# Fitting a nanobody to a charged face of multiubiquitin

How does a binder grip a surface made mostly of loops and charged side chains? This site on multiubiquitin from Alicyclobacillus mixes lysines, arginine and aspartates with a few hydrophobic residues. Burying such polar groups costs them their water, so a binder must offer well-placed partners in return.

The target sequence, which may be one domain of the protein: MADHDQSHHDHDGNIFIDKKRYPIEKDAMTGSELKSLAGIPQDYELWLEVHSGEDDKIENTQSIELKSGMKFFSVPPVINPGSGR

The starting nanobody: EVQLVESGGGLVQAGGSLRLSCAASGFIFSENDMTWYRQAPGKEREWVAAISSGGTTYYADSVKGRFTISRDNSKNTVYLQMNSLKPEDTAVYYCNVDVLTDDGGIDDYWGQGTQVTVSS

Structure prediction before any mutation:
């Protein structure tokens, strides 16, 4: 059961992770928390598409202020050519 | 079916202003967040500003205080008022929406963009 929401943080925006929509329910989340939300393995890289003219890699411990329209994508760990899965 | 059409771009001197518009159709505009991006030559696309369906606004640090995003649900249009323009604001500006599909995924839609060129 949701407690009284005292926040005027206005959780009415959305972020997008690997092309799925997630409502913003916190002002900030760590990379690890974002991966858990989206079901992404913790050893994958997580990137934010839209920062400073270059994509930003988000570390598991790095806290990111959530803004509507942010697009995150995951990248599997880099493996030498010829690897299976 | 989903269409996003940007307009209002042009050539302006540094310190000047422009107002961009994005006319939207083919989805329920009032229920969707709208986002502006930009892409300068030779650079990756950059998130600029967003407005939620409920009217909450968000800005990139590089434009905060100079750009204002707004929406008019009666006209299915989102706006970007750009003041105090700098040469580094030169880019093609794109309107974006991500719309839920029937199977719970997202369809990502972009306009064709409108060129903004800021000369010194």
């Amino acid at each position: 059961m949701a407690d009284h929401d005292q926040s005027h943080h206005d959780h009415d925006g959305n972020i997008f992770i690997d092309k799925k929509r997630y409502p913003i329910e916190k002002d900030a989340m760590t990379g690890s928390e974002l991966k858990s939300l989206a079901g992404i393995p913790q050893d994958y890289e997580l990137w934010l598409e839209v920062h400073s003219g270059e994509d930003d890699k988000i570390e598991n411990t790095q806290s990111i202020e959530l803004k509507s329209g942010m697009k995150f994508f995951s990248v599997p760990p880099v493996i030498n050519p010829g690897s299976g899965r | 079916e989903v269409q996003l059409v940007e307009s209002g771009g042009g050539l302006v001197q540094a310190g000047g202003s422009l107002r961009l518009s994005c006319a939207a159709s083919g989805f329920i505009f009032s229920e969707n967040d709208m986002t502006w991006y930009r892409q300068a030559p030779g650079k990756e696309r950059e998130w600029v500003a967003a407005i939620s369906s409920g009217g909450t606004t968000y800005y990139a640090d590089s434009v905060k205080g100079r750009f204002t995003i707004s929406r008019d649900n009666s006209k299915n249009t989102v706006y970007l008022q750009m003041n105090s323009l700098k040469p580094e604001d030169t880019a093609v500006y794109y309107c974006n929406v991500d719309v839920l599909t029937d199977d719970g995924g997202i369809d990502d839609y972009w306009g064709q963009g409108t060129q903004v060129t800021v000369s010194s």

All structures and changes in binding described here come from computation, not from experiment. Residues are numbered sequentially along each chain, not by an antibody scheme.

At the start, the binder's CDR1 and CDR2 loops meet target Asp12, Asn14, Lys67 and Ser68, while CDR3 meets target Phe16, Lys19, Arg21 and Lys71. Each variant mutates the incumbent, the best design so far, and is compared with it.

## 1. S52R and Y59S

What happens when CDR2 takes an arginine at 52 and a serine at 59?

Result: The variant scores far below the incumbent. Binder Ser52 originally packs against and hydrogen-bonds to target Asp12, and the backbone of binder Tyr59 bonds to target Lys67. The variant cannot be placed reliably, so its contacts are unknown. Arginine complements aspartate in charge, but may be too long for this spot.

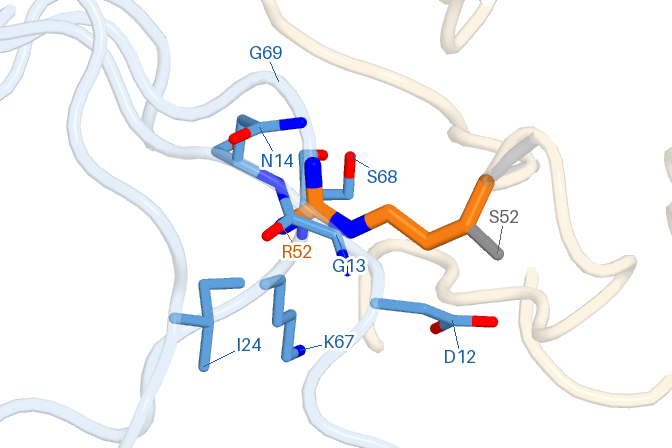
S52R laid onto the incumbent's pose near target Asp12, Asn14 and Ser68, with the old side chain gray, the new one orange and target residues blue. In every panel, a dashed line is a polar contact in that particular model; a bond that most other predictions lack is treated as absent in the text.

## 2. L100Y and D108H

How does CDR3 fare with tyrosine at 100 and histidine at 108?

Result: Predicted affinity decreases sharply. In the incumbent, binder Leu100 rests against target Arg21, and binder Asp108 forms a salt bridge with target Lys71. No dependable pose emerges. A mostly neutral histidine would forfeit that charge pairing, though the tyrosine may share the blame.

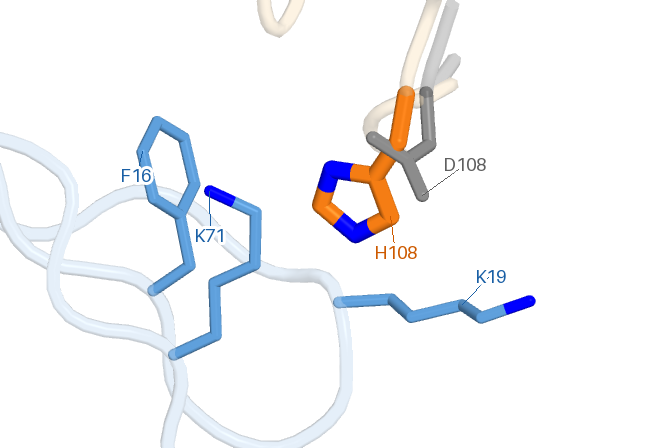
D108H beside target Phe16, Lys19 and Lys71.

## 3. G55K and L100Y

What if L100Y is paired instead with a lysine at 55 in CDR2?

Result: This variant is expected to be a weaker binder. Binder Gly55 only grazes target Asp12, and binder Leu100 lies against target Arg21; where their replacements sit is uncertain. Lysine may restrict a turn that relies on glycine's flexibility, or tyrosine may fit poorly beside the arginine.

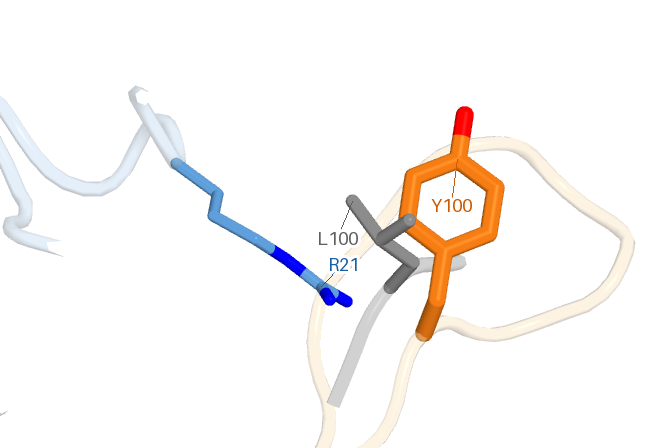
L100Y beside target Arg21.

## 4. S52G and D98E

What follows from removing the side chain at 52 and lengthening the acid at 98 in CDR3?

Result: Predicted affinity is essentially unchanged, and the incumbent stays. Binder Gly52 gives up the serine's hydrogen bond to target Asp12, but the backbones of binder Gly54 and Gly55 now bond to that aspartate, and binder Asp33 packs against target Gly13. Binder Glu98 keeps the aspartate's contact with target Phe16 and its salt bridge to target Lys71, adding packing against that lysine. Gains and losses appear to balance.

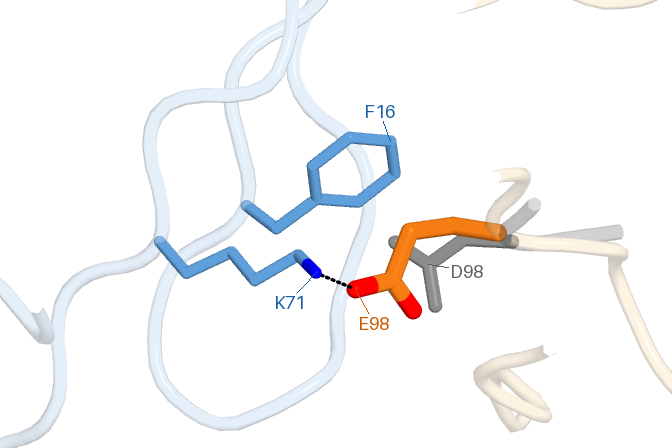
D98E beside target Phe16 and Lys71.

## 5. S52D and I106F

How do an aspartate at 52 and a phenylalanine at 106 in CDR3 compare?

Result: The pair is far inferior by the score. It replaces binder Ser52, a partner of target Asp12, and binder Ile106, which packs against target Phe16 and Lys19. The new arrangement is unresolved. One aspartate would plausibly repel the other, and the aromatic ring may crowd its neighbours.

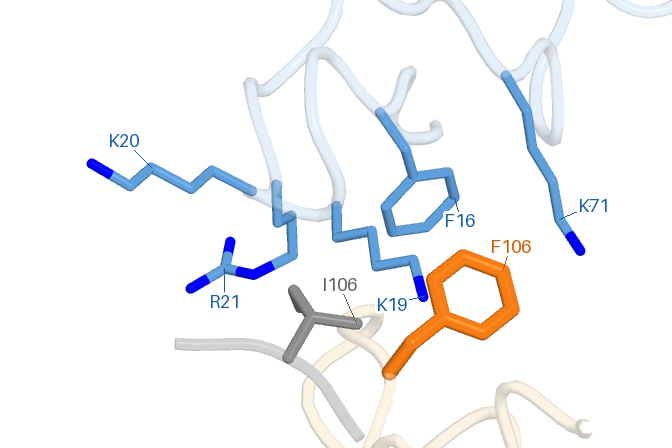
I106F among target Phe16, Lys19, Arg21 and Lys71.

## 6. T35L and A50N

What do leucine at 35 in CDR1 and asparagine at 50 in CDR2 do?

Result: Predicted affinity decreases. Binder Thr35 lies just within reach of target Gly69, and binder Ala50 sits against target Ser68. The variant has no trustworthy pose. Both replacements are larger, so they may hold the binder away from this target loop.

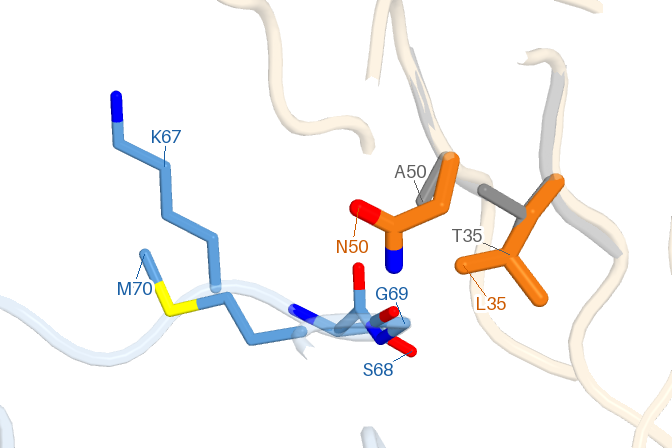
T35L and A50N laid onto the incumbent's pose near target Ser68 and Gly69.

## 7. D33P and G55N

What is the effect of proline at 33 in CDR1 with asparagine at 55?

Result: A much weaker binder is expected. Binder Asp33 hydrogen-bonds to target Ser68 and to both the side chain and backbone of target Asn14, while binder Gly55 skirts target Asp12. The variant's placement is unclear, but proline cannot make the aspartate's side-chain bonds, a likely cost.

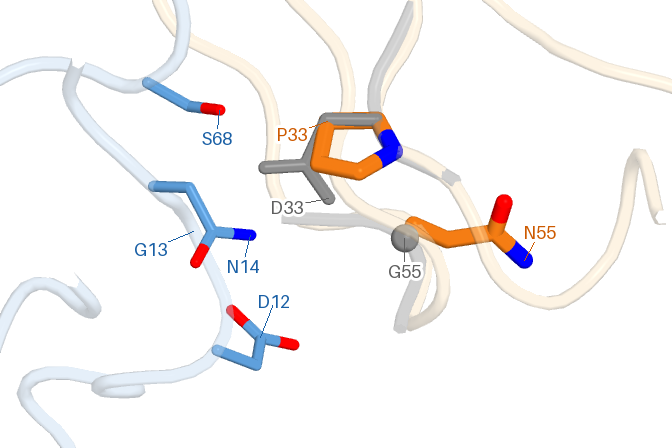
D33P and G55N laid onto the incumbent's pose near target Asp12, Asn14 and Ser68.

## 8. S52K and N96W

How does the design respond to lysine at 52 and tryptophan at 96 in CDR3?

Result: It scores well below the incumbent, with no credible pose. The mutations replace binder Ser52 and Asn96, which hydrogen-bond to target Asp12 and Lys71 respectively. Tryptophan lacks asparagine's oxygen to accept a bond from lysine, and a long side chain at 52 may again lack room.

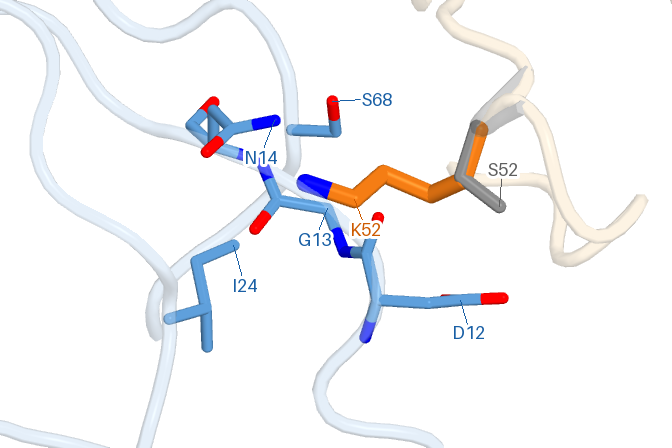
S52K laid onto the incumbent's pose near target Asp12, Gly13 and Asn14.

## 9. S52G and T56R

What if glycine at 52 comes with arginine at 56, also in CDR2?

Result: Predicted affinity increases, and this variant becomes the incumbent. Binder Ser52 and Thr56 both hydrogen-bonded to target Asp12. Now binder Gly52 only brushes target Asp12 and Gly13, while binder Arg56 packs against Asp12 and bonds to it through the backbone, as binder Gly54 also does. Binder Asp33 gains packing on target Gly13, although it lies close to the like charge of target Asp12.

Glycine may let the loop settle around the target's aspartate, with arginine adding contact area and a favorable charge. S52G brought no net gain alongside D98E, which hints that Arg56 matters, but neither mutation is tested alone.

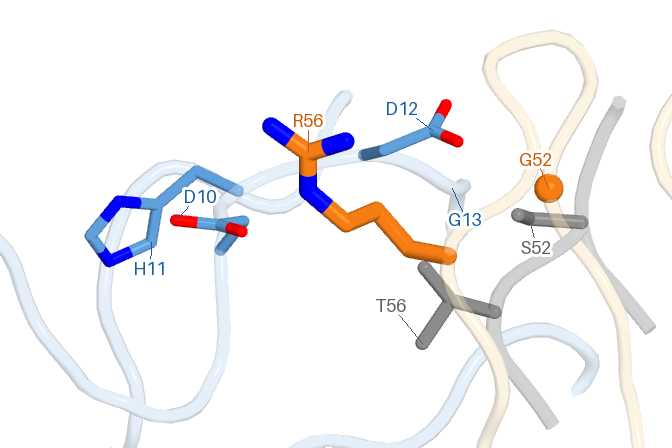
T56R and S52G beside target Asp10, His11, Asp12 and Gly13.

## 10. D33L and A50L

What happens with leucines at both 33 and 50?

Result: The variant is far inferior by the score, and it docks differently. Binder Asp33 bonded to target Asn14 and Ser68, and binder Ala50 touched Ser68. In the new pose both leucines pack against target Phe73, and binder Leu33 also meets target Glu49, with a backbone hydrogen bond. The new hydrophobic contacts apparently do not repay the loss of the polar network.

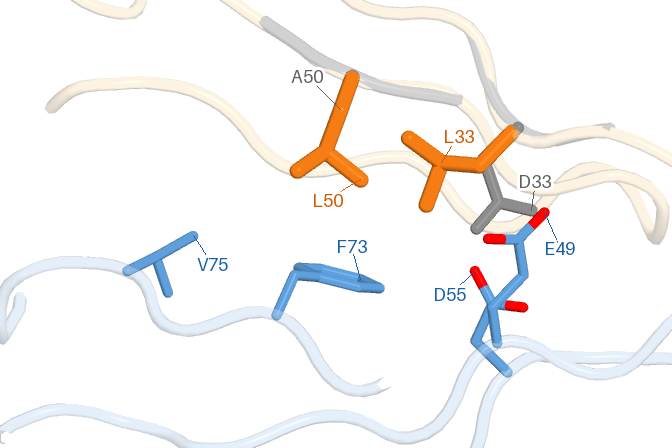
D33L and A50L near target Glu49 and Phe73, with the incumbent laid onto the variant's pose.

## 11. G52E and Y59H

How do glutamate at 52 and histidine at 59 fare in CDR2?

Result: Predicted affinity decreases steeply, and no pose can be trusted. Binder Gly52 lies beside target Asp12 and Gly13, where glutamate would bring both bulk and a repelling charge. Binder Tyr59 bonds to target Lys67 through its backbone, which histidine could in principle preserve, so position 52 is the likelier cause.

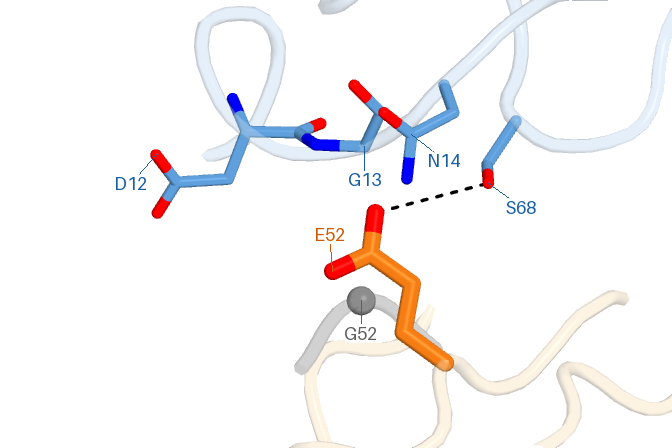
G52E near target Asp12, Gly13, Asn14 and Ser68.

## 12. D33E and G52P

What comes of a longer acid at 33 and a proline at 52?

Result: This variant is expected to bind much more weakly, and its contacts are undetermined. Glutamate keeps the charge of binder Asp33 but may overshoot target Asn14 and Ser68. Proline in place of binder Gly52 could distort the loop that holds target Asp12.

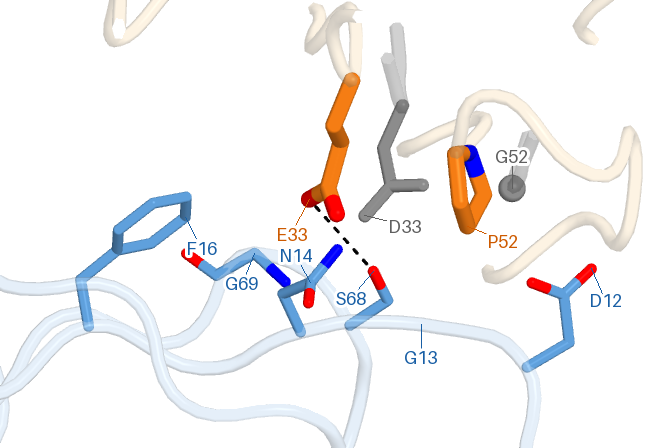
D33E and G52P near target Asp12, Gly13, Asn14 and Ser68.

## 13. D33L and G52Y

What if leucine at 33 is combined with tyrosine at 52?

Result: The combination scores far below the incumbent and finds no convincing pose. Leucine cannot reproduce the side-chain bonds from binder Asp33 to target Asn14 and Ser68. Tyrosine puts a large ring where binder Gly52 adjoins target Asp12 and Gly13, probably a tight space.

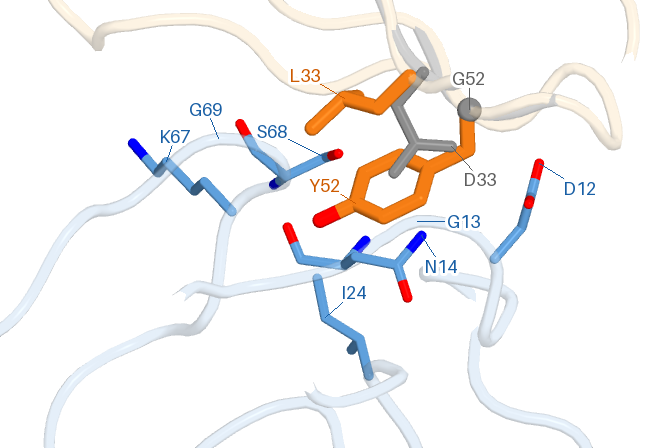
G52Y and D33L laid onto the incumbent's pose near target Asp12, Asn14 and Ser68.

## 14. R56T and D98H

What does restoring threonine at 56 do, together with histidine at 98?

Result: Predicted affinity decreases greatly. In the incumbent, binder Arg56 lies along target Asp12, and binder Asp98 packs on target Phe16 and pairs with target Lys71. The variant's geometry is uncertain. Gly52 and Thr56 coexisted without penalty in variant 4, which kept an acid at 98, so the lost salt bridge is a reasonable suspect.

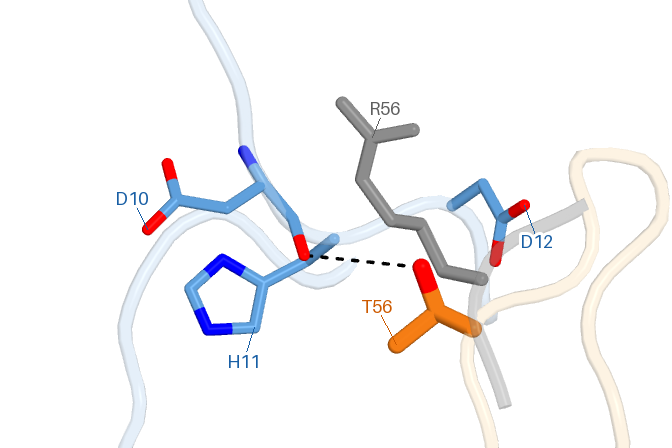
R56T beside target Asp10, His11 and Asp12.

## 15. R56A and L100F

How does alanine at 56 perform with phenylalanine at 100?

Result: By the score, the variant is greatly inferior, and it cannot be positioned with confidence. Alanine would lose much of the packing of binder Arg56 on target Asp12. Phenylalanine replaces binder Leu100 against target Arg21, where a ring may fit poorly, as with tyrosine. Their shares cannot be separated.

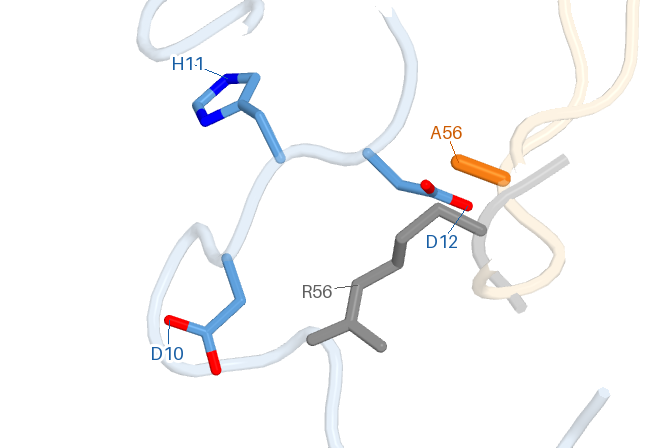
R56A beside target Asp10, His11 and Asp12.

## 16. L100D and I106V

What happens when CDR3 takes aspartate at 100 and valine at 106?

Result: This variant is expected to be a stronger binder and becomes the incumbent. Where binder Leu100 merely packed against target Arg21, Asp100 forms a salt bridge. Binder Val106 keeps the isoleucine's packing on target Phe16 and Lys19 and its backbone-to-backbone bond with Lys19, and also reaches target Arg21. The backbone of binder Asp98 gains a bond to that arginine, and binder Trp110 packs on target Lys71. Charge pairing and a trimmer side chain may together let CDR3 sit closer.

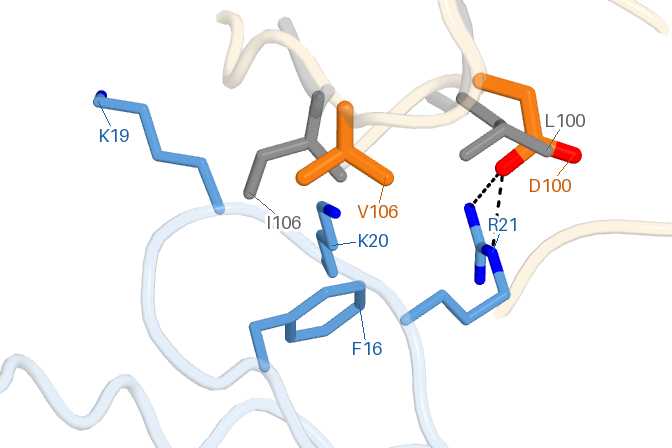
I106V and L100D near target Phe16, Lys19 and Arg21.

## The resulting design

The best design overall is variant 16, carrying S52G, T56R, L100D and I106V. It scores far above the start, though its predicted interface is only moderately confident.

Its sequence: EVQLVESGGGLVQAGGSLRLSCAASGFIFSENDMTWYRQAPGKEREWVAAIGSGGRTYYADSVKGRFTISRDNSKNTVYLQMNSLKPEDTAVYYCNVDVDTDDGGVDDYWGQGTQVTVSS

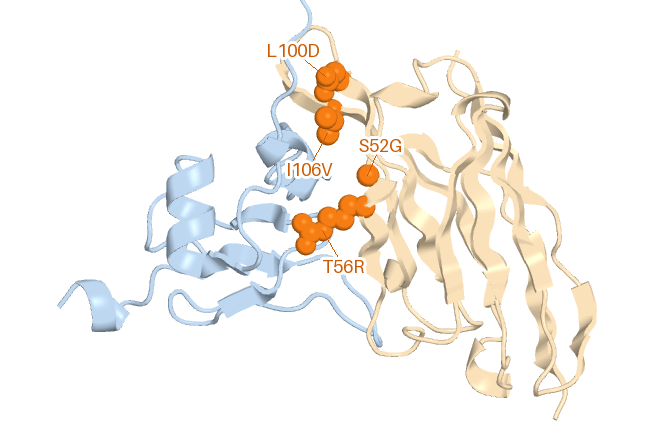
The whole complex, with the target pale blue, the binder pale orange and side chains that differ from the start as orange spheres.

## What does this target want from a binder?

The predictions favor a compact CDR2 whose backbone, at binder positions 53 to 56, hydrogen-bonds to target Asp12. Glycine suits binder position 52, and arginine suits 56, where it also pairs with target Asp27 in the final model. Binder Asp33 bonds to target Asn14 and Ser68, while a small Ala50 and the aromatic Tyr37, Trp47 and Tyr58 line the target stretch from Lys67 to Lys71.

In CDR3, the predictions favor acids facing the target's bases: binder Asp98 (or glutamate) for target Lys71, supported by binder Asn96, and binder Asp100 for target Arg21. A modest aliphatic side chain at binder position 106 covers target Phe16 and Lys19.

They disfavor anything larger than serine at binder position 52, added bulk at 50, replacement of Asp33 or Gly55, aromatic rings at 96, 100 or 106, and histidine in place of the acids at 98 and 108. Because every mutation comes paired with another, these preferences are inferences.